Nanobody side chains at the surface of a Cupriavidus monooxygenase

The surface this nanobody covers on the antibiotic biosynthesis monooxygenase from Cupriavidus sp. SK-4 combines strands, helices and a loop containing proline. It presents aromatic and aliphatic side chains with charged ones among them. Everything said here about structures and binding comes from computational prediction, and none of it has been measured.

Target sequence: MGVNAMPGSGTVIMTTDLRIKENEEQAAIGILDALAASSRAEQGCVSYCYYRAKGDKATYFLLEKWEDKAAFARHRESAHLRSGLDALAALWELPPAFKAWIEA

Starting nanobody: QVQLVESGGGLVQAGGSLRLSCAASGSVSSILAVGWYRQAPGKERELVAAIDFVLGNTYYADSVKGRFTISRDNAKNTVYLQMNSLKPEDTAVYYCAAVTSRGGYAYWGQGTQVTVSS

Co-folded model of the target and the binder:
Amino acid sequence: MGVNAMPGSGTVIMTTDLRIKENEEQAAIGILDALAASSRAEQGCVSYCYYRAKGDKATYFLLEKWEDKAAFARHRESAHLRSGLDALAALWELPPAFKAWIEA
Amino acid sequence: QVQLVESGGGLVQAGGSLRLSCAASGSVSSILAVGWYRQAPGKERELVAAIDFVLGNTYYADSVKGRFTISRDNAKNTVYLQMNSLKPEDTAVYYCAAVTSRGGYAYWGQGTQVTVSS
């Protein structure tokens, strides 16, 4: 029996903490909606979601999952990610904080 | 706890260059991103450049693109801001800030003055 599969070992799980400038929240939501829609359409995107902290209009959390490193690499090189990041950068209060995860 | 100390500021003629340093100490392994900010008198503080430590992405304000470069030296726990082609409007106090794995919180340095004379 060949053991080629470490199913969790190839999956990319990434989270992002975002802090948006006061009064820029609606602009940020518009950008995040477009970015999420385009990202979900990519081959190899398992999920792409974002959330707002309860009781805090300025704090957002992104959770994205990709089938493998190749899918994530294509995402990182995509025009829609570049455009989304450029647009969001004008709206950040703090730089985004990324974190990589593995399944427990 | 993370402590940040900025250095490298000073007086320079327009067209000149400066390199700012942001030296980190304490719980440095918890740092996920560093940003350089600047604040001119009477103006709000603005993000100038940032680097994330996880993916290696860099970000620049439109006003400094092509002129400023942010970089990182992991061995020295230091983030640099190389500022070329300086203009009088770049005059400000420059601060670095670190975002850590605690989430939702940033540590700030004391600032370093940059003055660009015409």
């Amino acid at each position: 029996m060949g053991v080629n599969a470490m199913p969790g070992s190839g999956t990319v799980i990434m989270t992002t903490d975002l802090r948006i400038k006061e009064n820029e929240e609606q602009a940020a939501i518009g950008i995040l909606d477009a970015l999420a829609a385009s990202s979900r359409a990519e081959q190899g995107c398992v999920s792409y979601c974002y959330y707002r902290a309860k009781g805090d209009k300025a704090t957002y959390f992104l959770l994205e999952k990709w089938e493998d490193k190749a899918a994530f690499a294509r995402h990182r090189e995509s025009a829609h990610l570049r455009s989304g990041l450029d647009a969001l950068a004008a709206l950040w209060e703090l730089p985004p904080a990324f974190k990589a995860w593995i399944e427990a | 706890q993370v402590q940040l100390v900025e250095s490298g500021g000073g007086l320079v003629q327009a067209g000149g260059s400066l390199r700012l340093s942001c030296a980190a100490s304490g719980s440095v392994s918890s740092i996920l991103a560093v940003g350089w900010y600047r604040q001119a008198p009477g103006k709000e503080r603005e993000l100038v450049a940032a680097i994330d430590f996880v993916l290696g992405n860099t970000y620049y304000a439109d006003s400094v693109k092509g002129r400023f470069t942010i970089s990182r030296d992991n061995a020295k726990n230091t983030v640099y801001l190389q500022m070329n082609s300086l203009k009088p409007e770049d005059t400000a106090v420059y601060y670095c800030a670190a975002v850590t794995s605690r989430g939702g919180y940033a540590y700030w340095g004391q600032g370093t003055q940059v003055t660009v004379s015409s």

Numbering runs sequentially along each chain rather than following an antibody scheme. Each candidate makes one or more swaps in the binder and is compared with the reference, meaning the best design so far.

1. The V54P+R102P candidate is predicted to bind the target far worse. In the reference, binder V54 in CDR2 rests against target F98, while R102 in CDR3 has no lasting contact. The candidate has no reliable bound arrangement. Proline restricts the backbone and could distort either loop, but neither swap can be blamed alone.

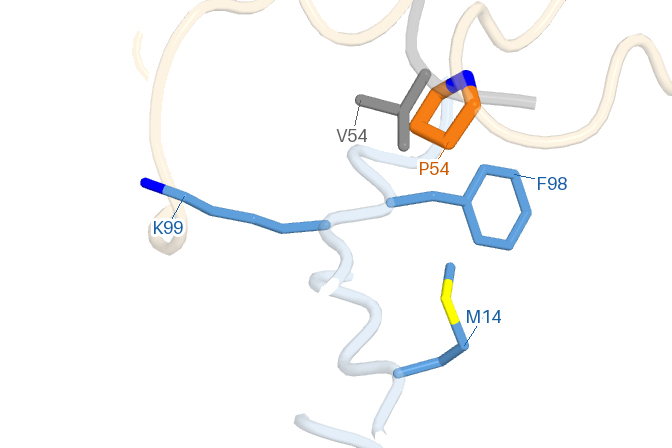
V54P is shown with the old side chain in gray, the new one in orange, and target M14, F98 and K99 in blue. Only one of the repeated predictions is pictured each time, with dashes for its possible hydrogen bonds; the text goes by what most predictions agree on, which may be fewer bonds.

2. With Y59W, predicted affinity increases. The CDR2 tyrosine lies against target L85, W92 and P96, whereas the tryptophan settles against A89 and W92. Its larger ring may better cover this hydrophobic patch between helix and loop. Y59W is carried forward.

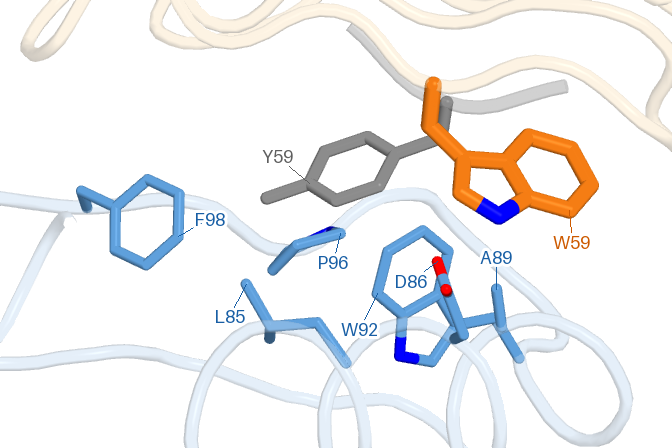
Y59W is shown with target L85, D86, A89, W92, P96 and F98.

3. Bottom line on G104Y+Y105Q: improved binding is expected. In CDR3, G104 only grazes target R19 and L94, while the new tyrosine packs against R19. Binder position 105 gives up a faint touch on target L94, and framework L47 gains contact with target W92. A ring lying against arginine is a plausible benefit, although the swaps are not tested separately. Both join the reference.

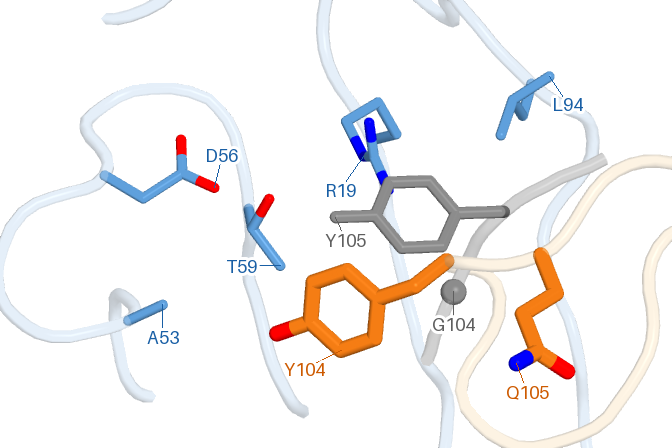
G104Y+Y105Q is shown with target R19, A53, D56, T59 and L94.

4. On this prediction, G103A would make binding much weaker. Binder G103 in CDR3 has no consistent target contact, yet adding a methyl group leaves the nanobody without a credible placement. The loop may favor glycine's flexibility, but the contacts do not explain the result.

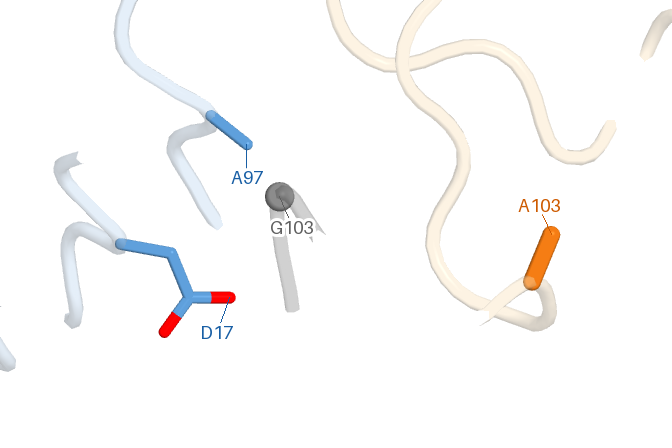
G103A is overlaid on the earlier design's pose, beside target D17 and A97.

5. Given G35L+S101N, the candidate is expected to fall far short of the reference in binding. Binder G35 in CDR1 brushes target P95, and S101 in CDR3 brushes target K99. No dependable complex emerges after the swaps. Leucine might crowd the space by the target proline, though the asparagine could also contribute.

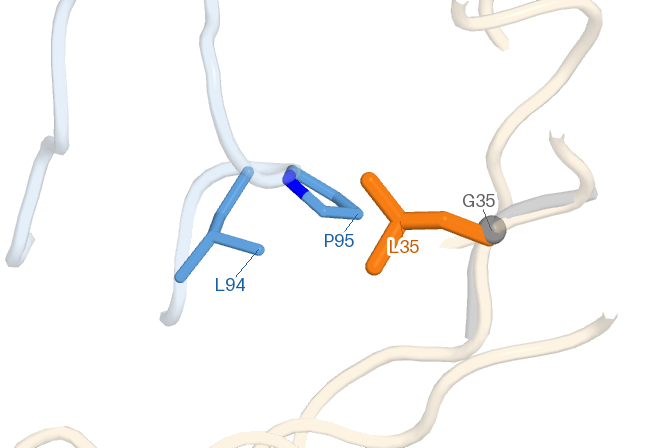
G35L is overlaid on the earlier design's pose, beside target L94 and P95.

6. The L55P candidate binds far worse, according to the prediction. Binder L55 in CDR2 nestles among target M14, F72, R76 and F98, and its backbone hydrogen-bonds to R76. With proline, the binding geometry becomes uncertain. Losing leucine's reach into this largely hydrophobic cluster is a likely cause, perhaps compounded by backbone strain.

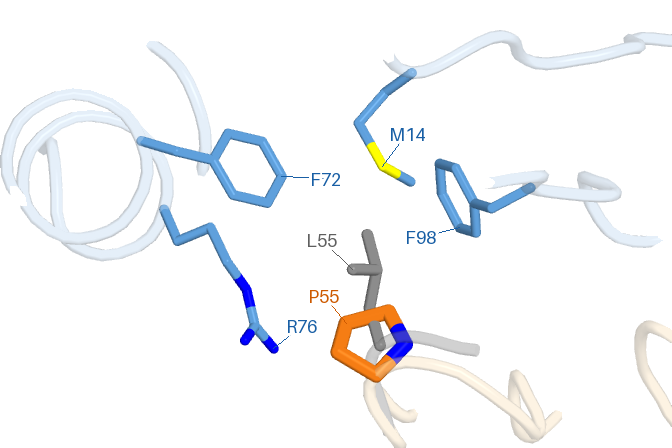
L55P is overlaid on the earlier design's pose, beside target M14, F72, R76 and F98.

7. With G103D+Y104R, computed affinity decreases. Binder position 103 still makes no regular contact. Y104's packing against target R19 gives way to an arginine that merely skims target T59 and L94, and a positive charge may be unwelcome near R19. This candidate still docks without G103, so that glycine is not strictly required for a modelled complex.

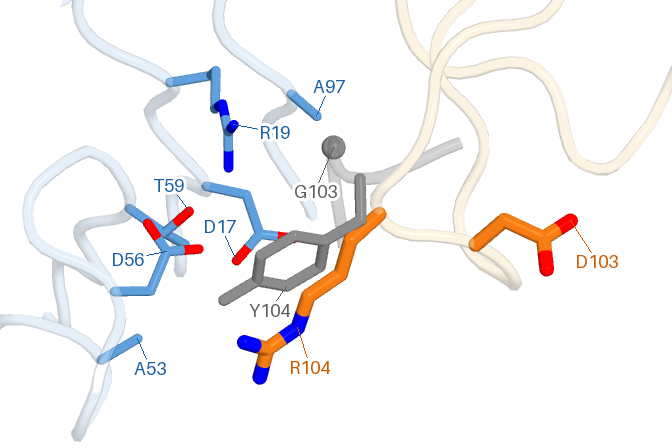
G103D+Y104R is shown with target D17, R19, A53, D56, T59 and A97.

8. The bottom line on W59R is poorer predicted binding. In the current reference, binder W59 spans target L85, A89, W92, P96 and F98. Arginine retains L85 and W92 and forms a salt bridge with target D86, while framework Y37 picks up target P95. The charge pair apparently cannot repay the loss of broad aromatic coverage.

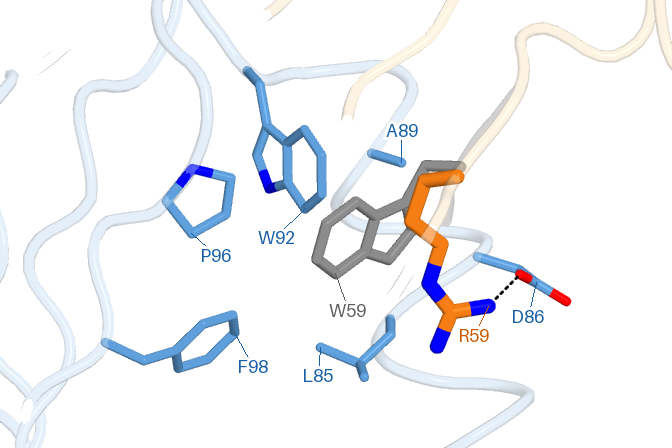
W59R is shown with target L85, D86, A89, W92, P96 and F98.

9. As modelled, A33W would make binding much weaker. The small CDR1 alanine hardly reaches target P95 and P96. Tryptophan presses against target L94, P95 and A97 and hydrogen-bonds to the P95 backbone. However, binder L47 shifts from target W92 to P95, and binder W59 loses target P96 and F98. The added bulk seems to win local contacts by disturbing the fit nearby.

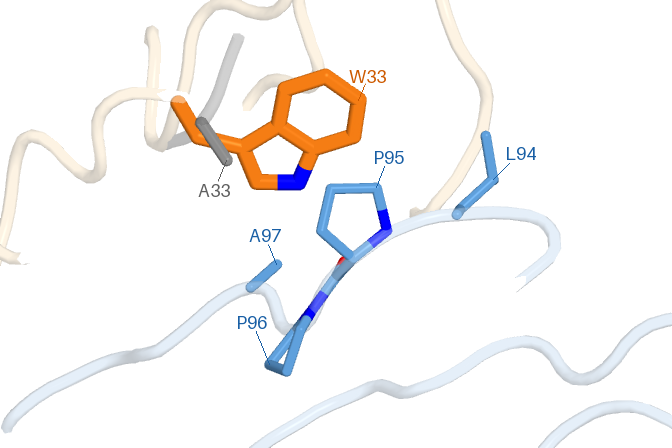
A33W is shown with target L94, P95, P96 and A97.

10. Given N57Y, the candidate is expected to surpass the reference in binding. The CDR2 asparagine makes only glancing contact with target R76, L85 and F98, whereas tyrosine packs against L85 and F98. The ring probably fills underused hydrophobic space between helix and strand. N57Y is kept alongside Y59W+G104Y+Y105Q.

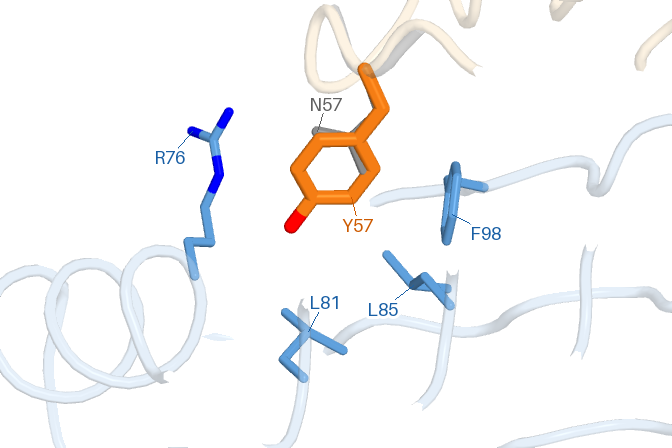
N57Y is shown with target R76, L81, L85 and F98.

11. The L32Q+Y57D candidate is predicted to bind worse. In CDR1, L32 touches target A97 and K99; glutamine keeps A97 and hydrogen-bonds to the target F98 backbone. Binder position 57 trades packing on target L85 and F98 for a salt bridge with R76. Binder Y37 gains target P95, but the Y104 backbone loses a hydrogen bond to target R19. Together, the new polar contacts seem a poor exchange for nonpolar packing.

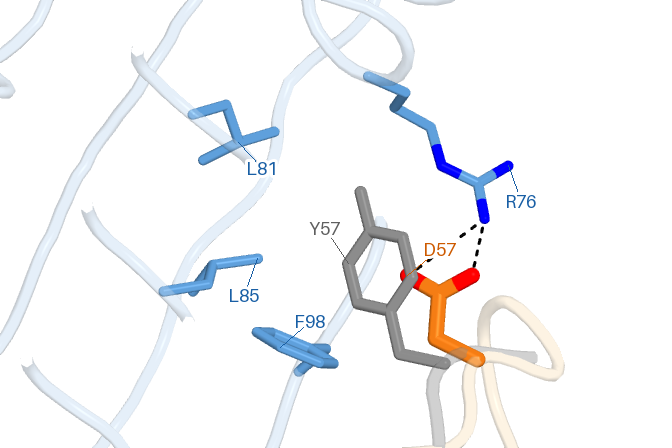
Y57D is shown with target R76, L81, L85 and F98.

12. With S101D+Y104N, modelled affinity drops. Binder position 101 grazes target K99 either way. In the present reference, binder Y104 lies against target D17, L18, R19, L94 and A97, hydrogen-bonds to the backbones of D17, R19 and P95, and bonds to R19 through its own backbone. The shorter asparagine makes only faint contacts here. That probably explains the drop, though S101D may share responsibility.

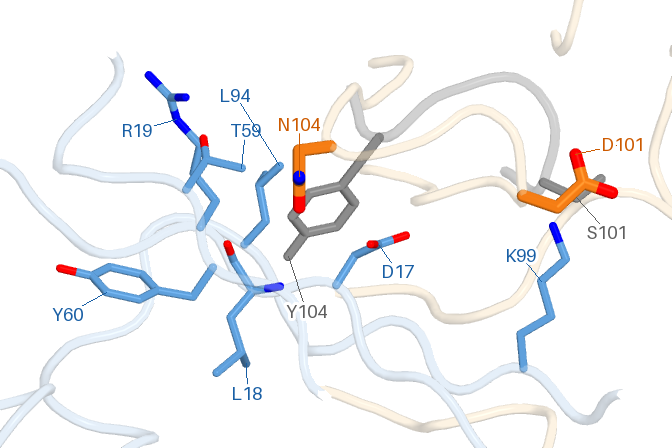
S101D+Y104N is shown with target D17, L18, R19, T59, Y60, L94 and K99.

13. Bottom line on L32F: poorer binding is predicted. Phenylalanine keeps leucine's contacts with target A97 and K99 and adds F98. Binder Y57 also gains target L81, and binder V99 gains target P95, but the Y104 backbone loses its bond to target R19. The larger ring may nudge CDR3 out of its preferred seating.

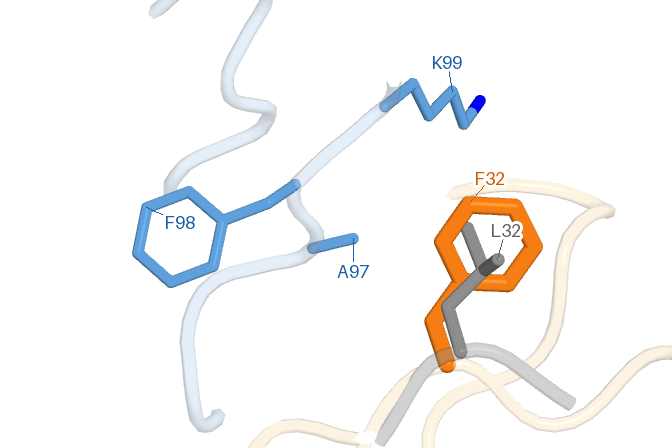
L32F is shown with target A97, F98 and K99.

14. On this prediction, V54W would weaken binding. Valine contacts target F98, and tryptophan extends that to M14 and A100. The backbone of binder T58 gains a hydrogen bond to target R82, but binder L55 loses target M14. The tryptophan may be competing for surface that its neighbor already covers well.

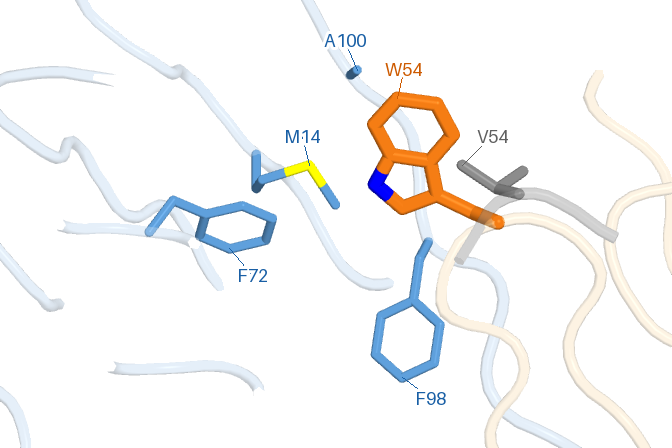
V54W is shown with target M14, F72, F98 and A100.

15. Given D52W, expect binding to fall far below that of the reference. The CDR2 aspartate sits against target F98. Tryptophan adds target W92 and P96, with a hydrogen bond to the P96 backbone, and binder Y37 and Y104 gain packing on the same loop. Meanwhile, binder A50, V54 and L55 lose their packing on target P95, F98 and R76, respectively. The large ring appears to unseat much of CDR2.

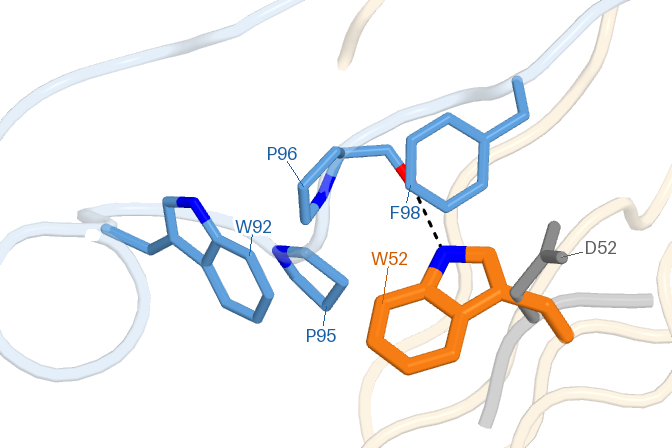
D52W is shown with target W92, P95, P96 and F98.

16. The L55V+Y104W candidate is computed to bind far worse. Valine preserves the contacts with target R76 and F98 but no longer reaches M14 or F72. Tryptophan lies against target D17 and T59, without the tyrosine's hydrogen bonds. Both swaps look conservative, yet each removes specific interactions, and either could drive the decline.

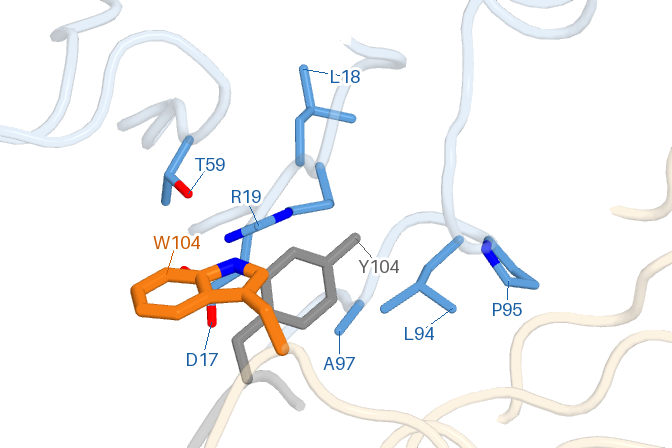
Y104W is shown with target D17, L18, R19, T59, L94, P95 and A97.

17. With D52Y, predicted affinity falls sharply. Replacing the aspartate beside target F98 leaves no trustworthy complex from which to read new contacts. Taken with D52W, this suggests that binder position 52 has little room for a large ring, or that aspartate helps shape CDR2.

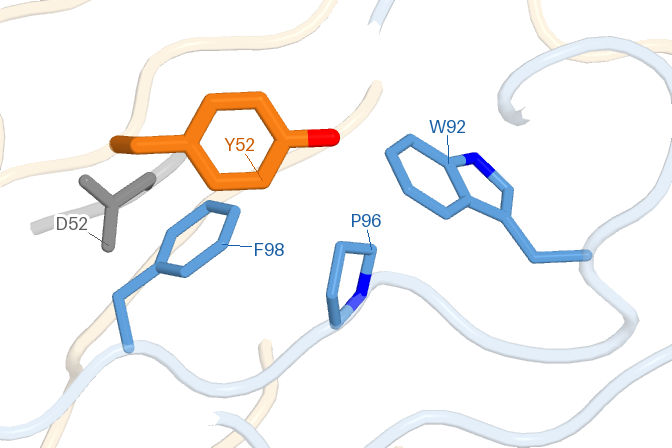
D52Y is shown with target W92, P96 and F98.

18. The bottom line on G35M+D52S is much poorer predicted binding. Binder G35 skims target P95 and binder D52 meets target F98, but the candidate cannot be placed with confidence. Serine is small, so bulk at position 52 is an unlikely explanation here. Methionine may crowd position 35, the aspartate itself may matter, or both.

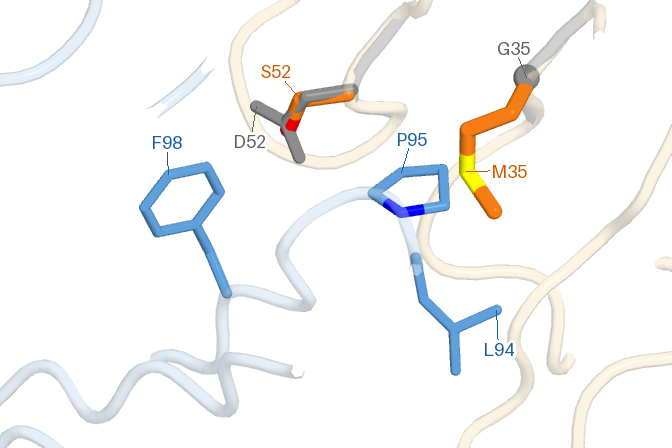
G35M+D52S is overlaid on the earlier design's pose, beside target L94, P95 and F98.

19. As computed, L32E would make binding weaker. Glutamate keeps target A97 but loses leucine's contact with K99, forming no salt bridge with that lysine. Binder Y57 gains target L81 and binder V99 gains target P95, while Y104 loses its hydrogen bonds to target D17 and R19. As in the other candidates altering binder position 32, the cost may be paid in CDR3.

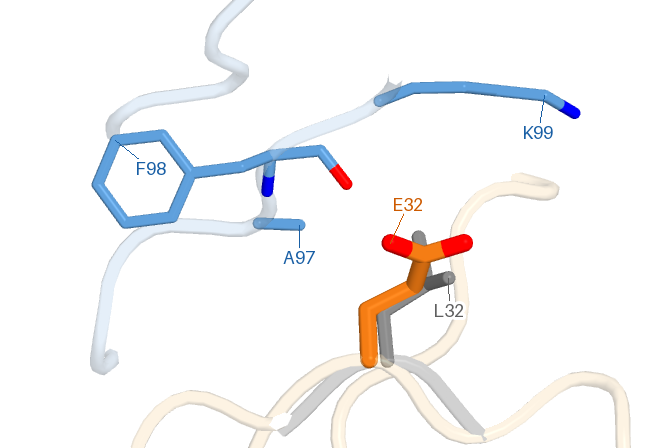
L32E is shown with target A97, F98 and K99.

The best design overall is candidate 10, carrying N57Y+Y59W+G104Y+Y105Q. It is predicted to bind far better than the starting nanobody, with moderate confidence in the modelled interface.

Final nanobody: QVQLVESGGGLVQAGGSLRLSCAASGSVSSILAVGWYRQAPGKERELVAAIDFVLGYTWYADSVKGRFTISRDNAKNTVYLQMNSLKPEDTAVYYCAAVTSRGYQAYWGQGTQVTVSS

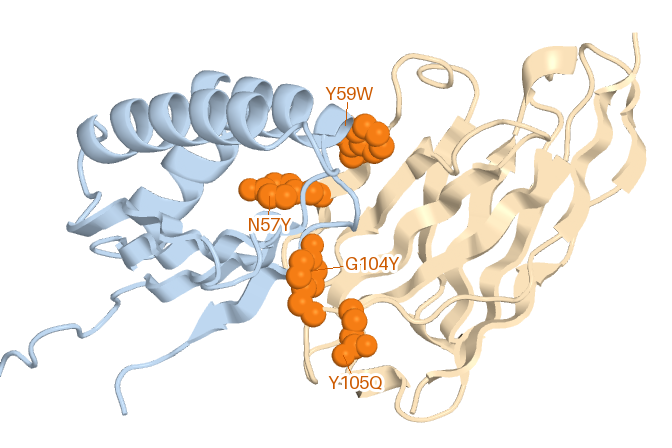
The whole final complex is shown with the target in pale blue, the binder in pale orange, and side chains that differ from the start as orange spheres.

For this target, the predictions favor hydrophobic coverage from CDR2. That means leucine at binder position 55, reaching target M14, F72, R76 and F98; tyrosine at 57, against target L85 and F98; and tryptophan at 59, against target A89 and W92. In CDR3 they favor tyrosine at 104, introduced together with Q105, which combines packing with hydrogen bonds to the target backbone at D17, R19 and P95.

Around these anchors, the favored binder keeps L32, A33, D52 and V54, the glycines at 35 and 103, and the framework contacts of Y37 and L47 with target E93 and W92. The predictions argue against prolines in CDR2, large rings at binder positions 32, 33, 52 and 54, and trading aromatic packing for salt bridges. They favor added bulk where it fills open surface while leaving the existing CDR2 packing and Y104 hydrogen bonds in place.